Side-chain replacements in a minibinder against a DUF1330 protein

A proline set within a helix marks the binding site on the target, a DUF1330 domain-containing protein from Polyangia. Nonpolar residues surround it, with charged ones farther out. All structures and binding effects described here come from prediction, and none from experiment.

Target sequence: MGAEGRQHVLLVGLQVTDEASYARYRAGMMPILLSHGGAFGHDFVVARVLKGDERINRVFTLLFPDRAARERFFADPQYRAVRAELFEPAVAATFILGELEATAG

Starting 88-residue binder: GNGGKEEKTDKFVAKIAKNTIKKMKENGQLEKIIKKFKKQRKKYKKFYKEYGEFKETKKQLKILYKLFKKEGYKDEAKIVKKLIKALQ

The predicted pose of the binder on its target:
């Protein structure tokens, strides 16, 4: 199902400052993400920022079947609990949060 | 202490994840997700390393499997093992 099979893709760039808490966030959120039809796409630890905010150290995509699924996922009370407990203390900033579109072919 | 916080964090993660896995089994989503994983694996077999989609999903499911076994959530551990196998 690559990016073409999902109509809604988020690009995310973060400054992660507590790797242990962030790792547990990923584990806790994964079943919730799956329950809304979502998945991670590409997922990178940033080796070096060449242009942009140097604090960004993690860049990834989240894939959803549509915008409604994304909205349901982020509104899910269980996700919000995991986010508040584990993401918020682990991530100093979100520098990139954007919807992606396929280019016209 | 910090050791106590880590144990409390693991219990919190396991509980949240277990509740979600239980709901997915009860509402029929689990079977749909397994079918989707098998279809995606078949369709995108040659490209799955490139996208990382199965890599991160497998990684986190394997972490949850260990947490579920540690916490005694044996039924949910079996479900997660089935999900991991569907991605192989």
């Amino acid at each position: 199902m690559g990016a073409e099979g999902r109509q809604h893709v988020l690009l995310v760039g973060l400054q992660v400052t507590d790797e242990a808490s962030y790792a547990r966030y990923r584990a806790g959120m994964m079943p919730i993400l799956l329950s809304h039809g979502g998945a991670f796409g590409h997922d990178f630890v940033v080796a070096r920022v060449l242009k942009g905010d140097e604090r960004i150290n993690r860049v990834f995509t989240l894939l959803f079947p549509d915008r409604a699924a994304r909205e349901r996922f982020f509104a899910d009370p269980q996700y919000r609990a995991v986010r508040a407990e584990l993401f918020e203390p682990a991530v100093a900033a979100t520098f990139i949060l954007g919807e992606l579109e396929a280019t016209a072919g | 202490g910090n050791g106590g916080k880590e144990e409390k964090t693991d219990k919190f993660v396991a509980k949240i994840a277990k509740n979600t896995i239980k709901k997915m089994k009860e509402n029929g989503q689990l079977e749909k997700i397994i079918k989707k994983f098998k279809k995606q694996r078949k369709k995108y077999k040659k490209f799955y390393k490139e996208y990382g989609e199965f890599k991160e999903t497998k990684k986190q499911l394997k972490i949850l499997y260990k947490l579920f076994k540690k916490e005694g959530y044996k039924d949910e551990a079996k479900i997660v093992k089935k999900l991991i196998k569907a991605l192989q």

Binder residues A17, T20, I21 and L64 gather around that proline, target P31. The binder's first helix also reaches target R24 and V82, its second meets L34 and S35, and its third lies along R26, M30 and F40. Each mutant is made from, and compared with, the working design, meaning the best so far.

The first mutant is V13N+Q40M+E53Y. V13 rests on target R24 and A27, while Q40 grazes target R6 and E53 forms a salt bridge with it. The ranking hardly moves, so the starting design stays. N13 hydrogen-bonds to the target's R24 backbone and Y53 lies against G41, H42 and L63, perhaps offsetting the lost bridge.

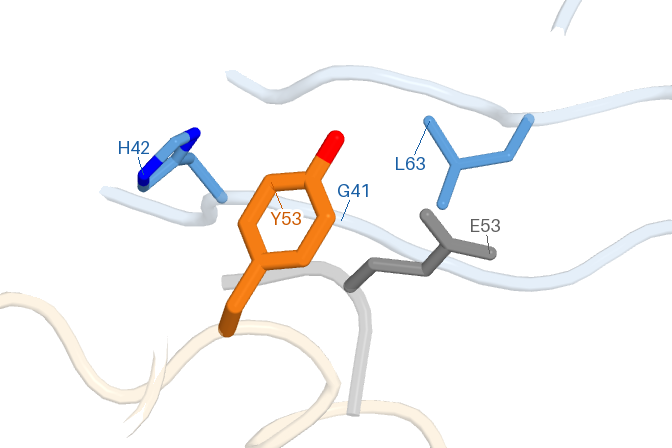
E53Y near target G41, H42 and L63, with the old binder overlaid on the new pose, the old side chain gray, the new orange and target residues blue. The close-ups each come from a single predicted structure, whose polar contacts are dashed; some don't hold up in repeat predictions, and the text doesn't count them.

E56T replaces a third-helix glutamate that pairs with target R26 and touches F40, but lies near the acidic D43. The modelled interface improves, and this becomes the working design. T56 keeps the F40 contact and hydrogen-bonds to D43, while binder Q60 bonds to R26. A small hydroxyl group in place of a repelling charge probably outweighs the lost salt bridge.

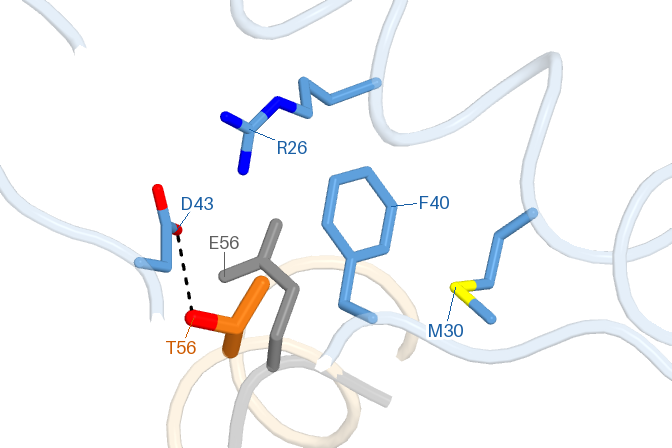
E56T among target R26, M30, F40 and D43.

In V13Y+T20M+Q29H, the original residues contact target L86, the P31 and I32 pair, and S35, respectively. This mutant ranks far worse and is dropped. It has no reliable placement on the target, so crowding by the larger side chains is only a guess.

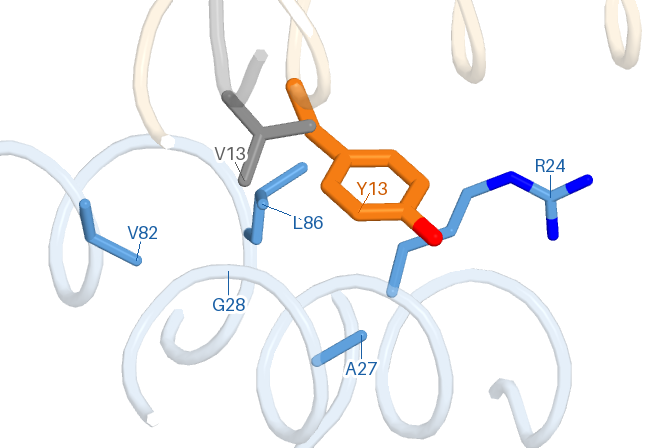
V13Y near target R24, A27 and L86.

F12L+I33M alters a first-helix ring lying across target A81, V82 and E85, and a second-helix isoleucine against target L34. The pair is predicted to weaken binding and is discarded. L12 reaches only E85, while M33 still meets L34. Either altered shape could be responsible.

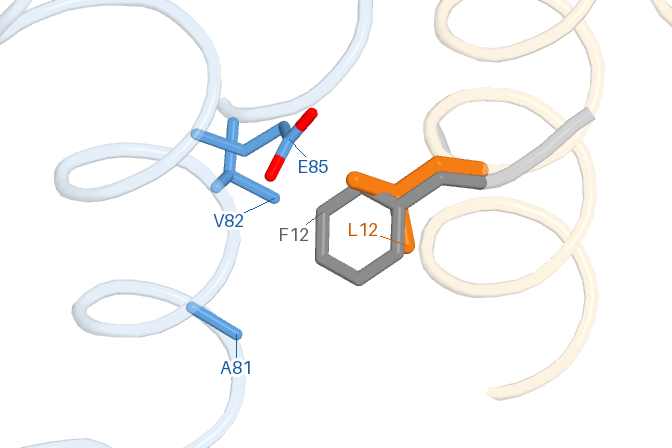
F12L beside target A81, V82 and E85.

K36N+K43I+I63L changes a lysine skimming target G37, another with no lasting contact, and an isoleucine on target A27. A much weaker binder is expected, and the working design stands. The model cannot settle on a pose, leaving the cause unknown.

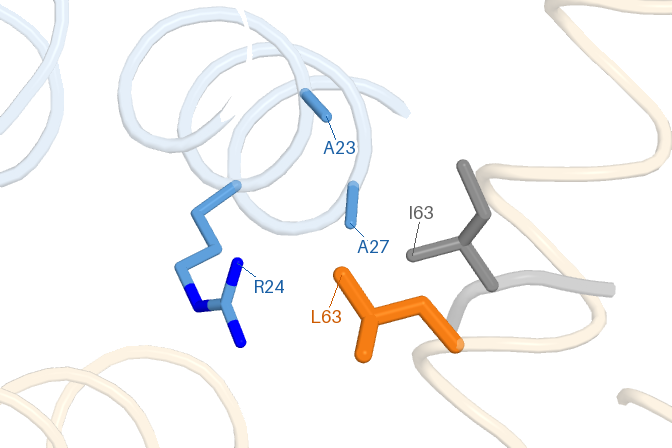
I63L near target A23, R24 and A27.

Next comes I16E+T57I+L61F, where I16 leans on target Q78 and V82, and T57 and L61 both meet target M30. It ranks worse and is set aside. E16 hydrogen-bonds to Q78 and F61 extends to target L34, but binder Q60 leaves target F40. Placing a charge against V82 or extra bulk around M30 may cost more than the new contacts return.

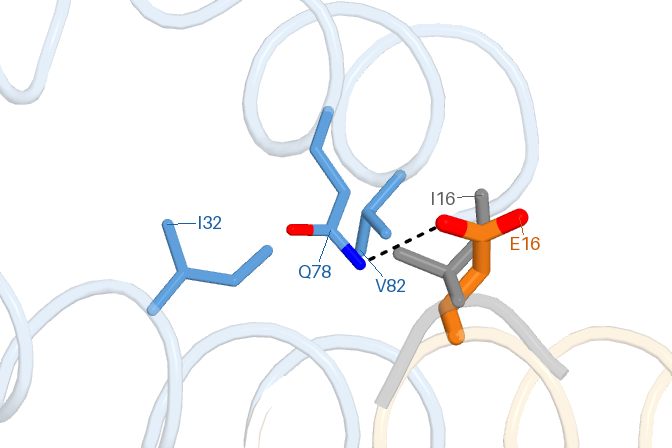
I16E with target I32, Q78 and V82.

In Q29E+F47L+L61A, Q29 initially bonds to the target's S35 backbone, F47 has no regular partner, and L61 covers target M30. The modelled interface deteriorates, so nothing is kept. E29 loses its hold and A61 scarcely reaches M30. Both could matter, since glutamate cannot donate a hydrogen bond to a backbone carbonyl and alanine buries little surface.

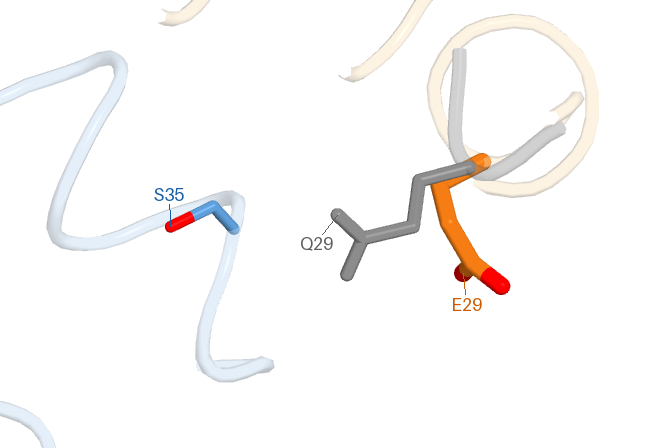
Q29E beside target S35.

I33Y alone puts an aromatic ring where isoleucine meets target L34. It is predicted to bind far more weakly and is rejected. Y33 still touches L34, but the binder shifts, separating its F37 from L34 and its Q60 from target F40. The ring appears too large for this space.

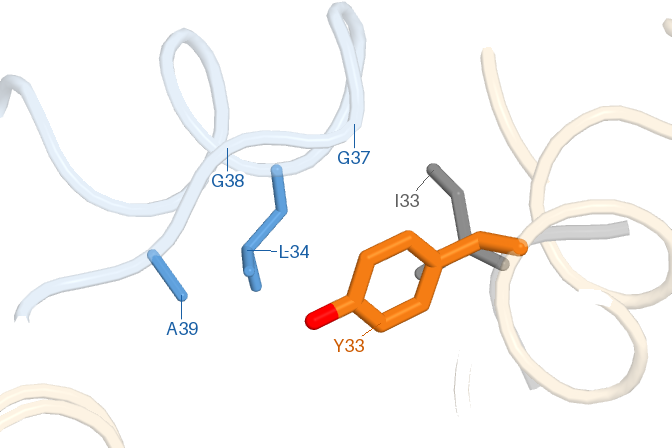
I33Y near target L34, G37 and A39, with the old binder overlaid on the new pose.

Y48G+E50P changes loop residues between the second and third helices, neither in sustained contact with the target. The mutant ranks far better and becomes the working design. Neither new residue engages the target, but binder Y51 now lies against target F44. Flexible glycine and rigid proline may reshape the loop to present Y51, although their contributions cannot be separated.

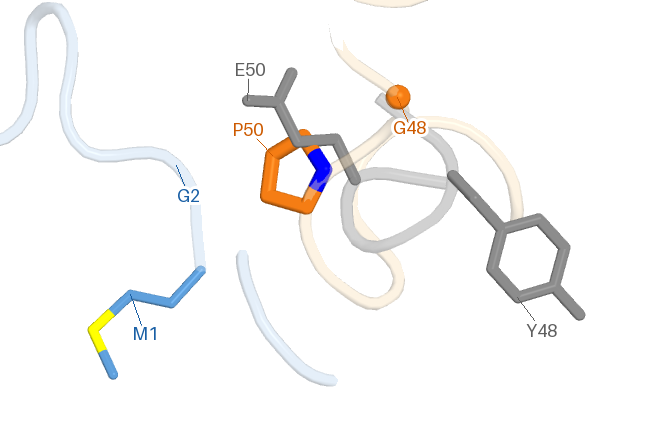
Y48G+E50P with target M1 and G2.

E53R reverses the charge of a loop residue that now only brushes target F40 and G41. Predicted binding is essentially unchanged, and E53 stays. Arginine also makes only glancing contacts, suggesting that charge matters little here.

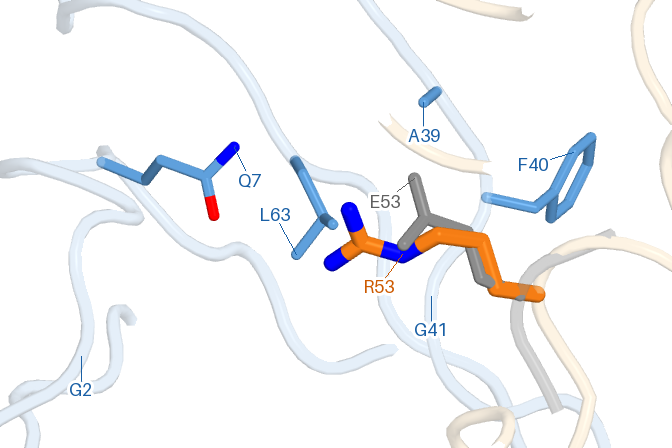
E53R near target F40, G41 and L63.

I16V shortens the side chain resting on target Q78 and V82. It ranks about the same and is not adopted. V16 gives up Q78 but retains V82, which may be the more useful nonpolar contact.

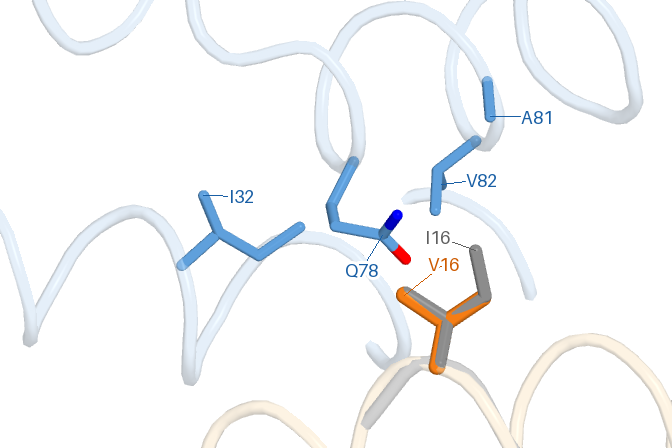
I16V beside target Q78, A81 and V82.

P50E+Y51A+T56Y removes the loop proline, which has no stable contact, the tyrosine on target H42 and F44, and the threonine bonded to target D43. The modelled interface deteriorates sharply, and the mutant is dropped. A51 hardly reaches F44, Y56 loses the D43 bond, and binder Q60 and L61 also lose contacts. A bulky residue at 56 may unseat the third helix, though the loop replacements could share the blame.

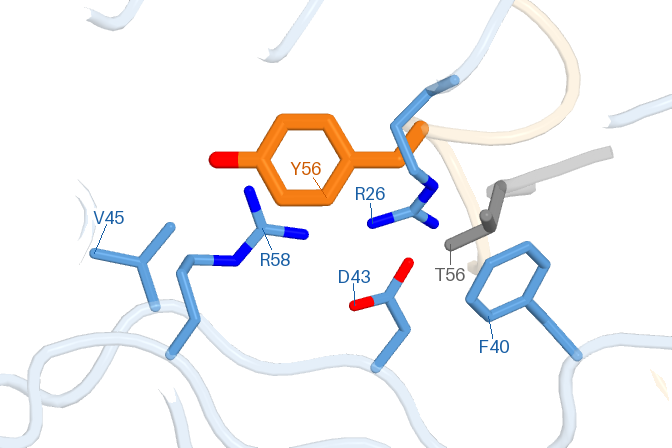
T56Y among target R26, F40, D43 and R58.

F12V+K36T trims the ring on target A81, V82 and E85 and the lysine grazing target G37. The ranking holds level, so the working design remains. Neither new residue keeps a steady contact, but binder T9, A17 and M24 gain target E85, P31 and L34, respectively, which may compensate.

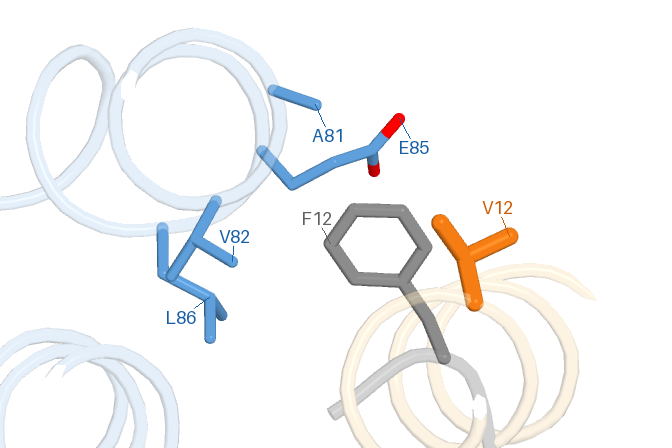
F12V near target A81, V82, E85 and L86.

D10E+I16F+T20W enlarges first-helix residues: D10 pairs with target R24, I16 meets target Q78 and V82, and T20 meets target P31 and I32. The combination is predicted to weaken binding greatly and is discarded. Yet the salt bridge survives, F16 adds I32, and W20 hydrogen-bonds to target P31 and S35. These contacts do not explain the loss.

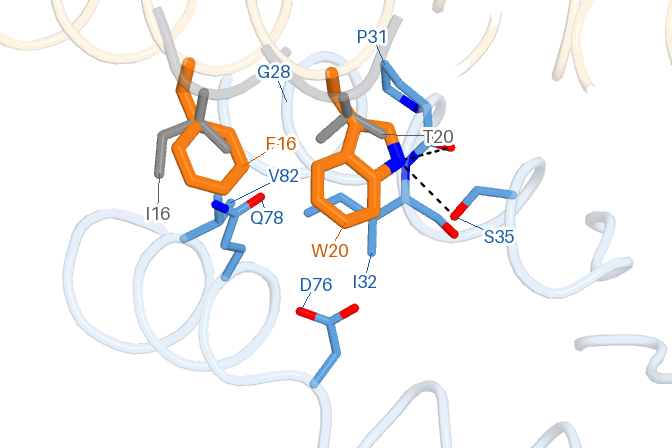
I16F+T20W with target P31, I32, S35, Q78 and V82.

K36R+Y51T replaces the lysine at the edge of target G37 and the tyrosine on target H42 and F44. A comparable binder is expected, and neither replacement is kept. T51 only brushes H42, but binder E53 gains a backbone hydrogen bond with target G41. The loop can apparently manage without the ring.

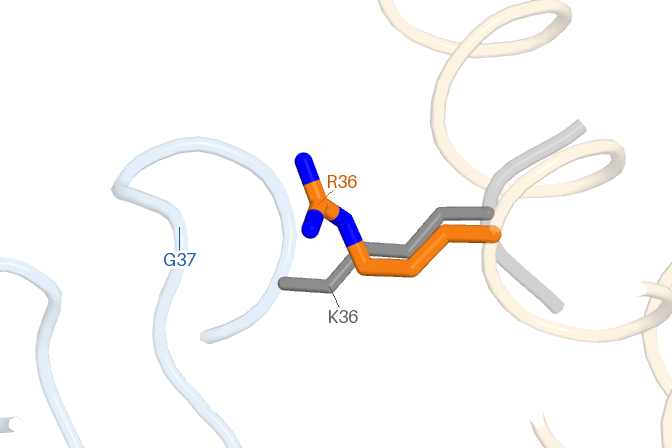
K36R beside target G37.

In T9E+F12V+E53A, T9 starts against target R24 and L86, F12 against target A81, V82 and E85, and E53 just within reach of target F40 and G41. This mutant is predicted to bind more tightly and becomes the working design. E9 forms a salt bridge with R24 and a hydrogen bond with target S21, while binder K5 pairs with target D18. V12 touches E85, and A53 has no steady partner. Charge pairing is the likeliest explanation, although T9E is not tested alone.

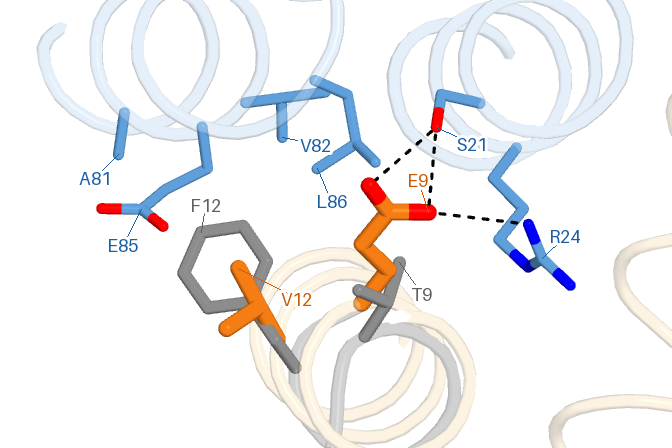
T9E+F12V near target S21, R24, E85 and L86.

K43I+P50E+T56E changes K43 and P50, both without lasting contacts, and the threonine on target F40 and D43. It ranks worse and is not retained. E56 regains its bridge to target R26 but again sits near D43, and binder Q60 loses its bonds to R26. This fits the proposed repulsion, though the other replacements may contribute.

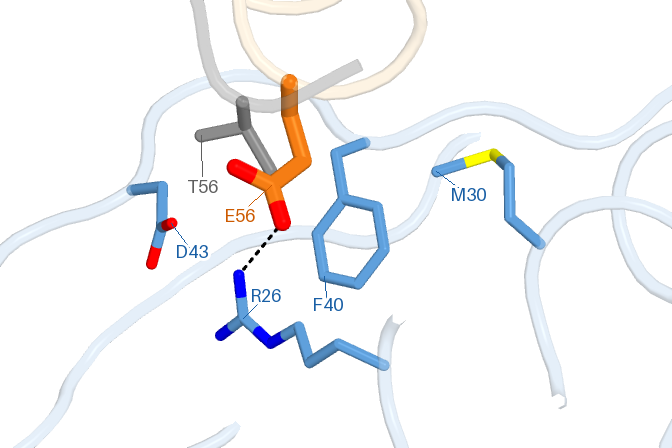
T56E among target R26, M30, F40 and D43.

Q60A removes a third-helix amide that hydrogen-bonds to target R26 and lies against M30 and F40. The modelled interface is about as good as before, and Q60 stays. A60 still touches R26 and M30, so the hydrogen bonds seem to add little, perhaps because water can replace them.

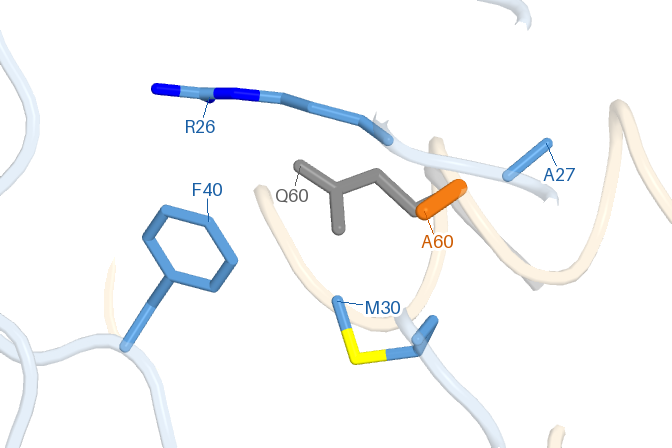
Q60A beside target R26, M30 and F40.

The best design overall carries T9E+F12V+Y48G+E50P+E53A+E56T. It ranks far better than the start, and its interface is predicted with confidence.

Final sequence: GNGGKEEKEDKVVAKIAKNTIKKMKENGQLEKIIKKFKKQRKKYKKFGKPYGAFKTTKKQLKILYKLFKKEGYKDEAKIVKKLIKALQ

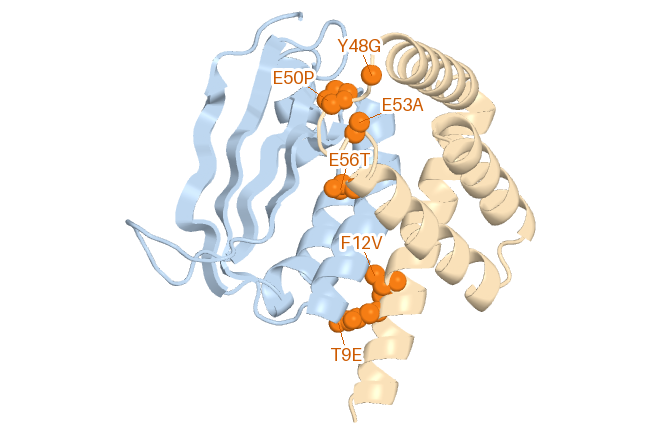
The final complex, with the target pale blue, the binder pale orange and side chains that differ from the start as orange spheres.

The predictions favor a binder that covers target M30, P31, L34 and V82 with mostly aliphatic side chains of moderate size, here binder I16, T20, I21, I33, L61 and L64. Around this core, they favor acidic residues at binder positions 9 and 10 facing target R24, a hydrogen-bond donor at 29 for the target's S35 backbone, and a small, neutral hydroxyl residue at 56 beside target D43. They strongly favor G48 together with P50 in the binder loop, whereas positions 53 and 60 tolerate change. The clearest thing to avoid is tyrosine at 33, followed by glutamate at 56. Aromatic residues at 13, 16, 20 and 56 also look unfavorable, although that evidence comes only from combined replacements.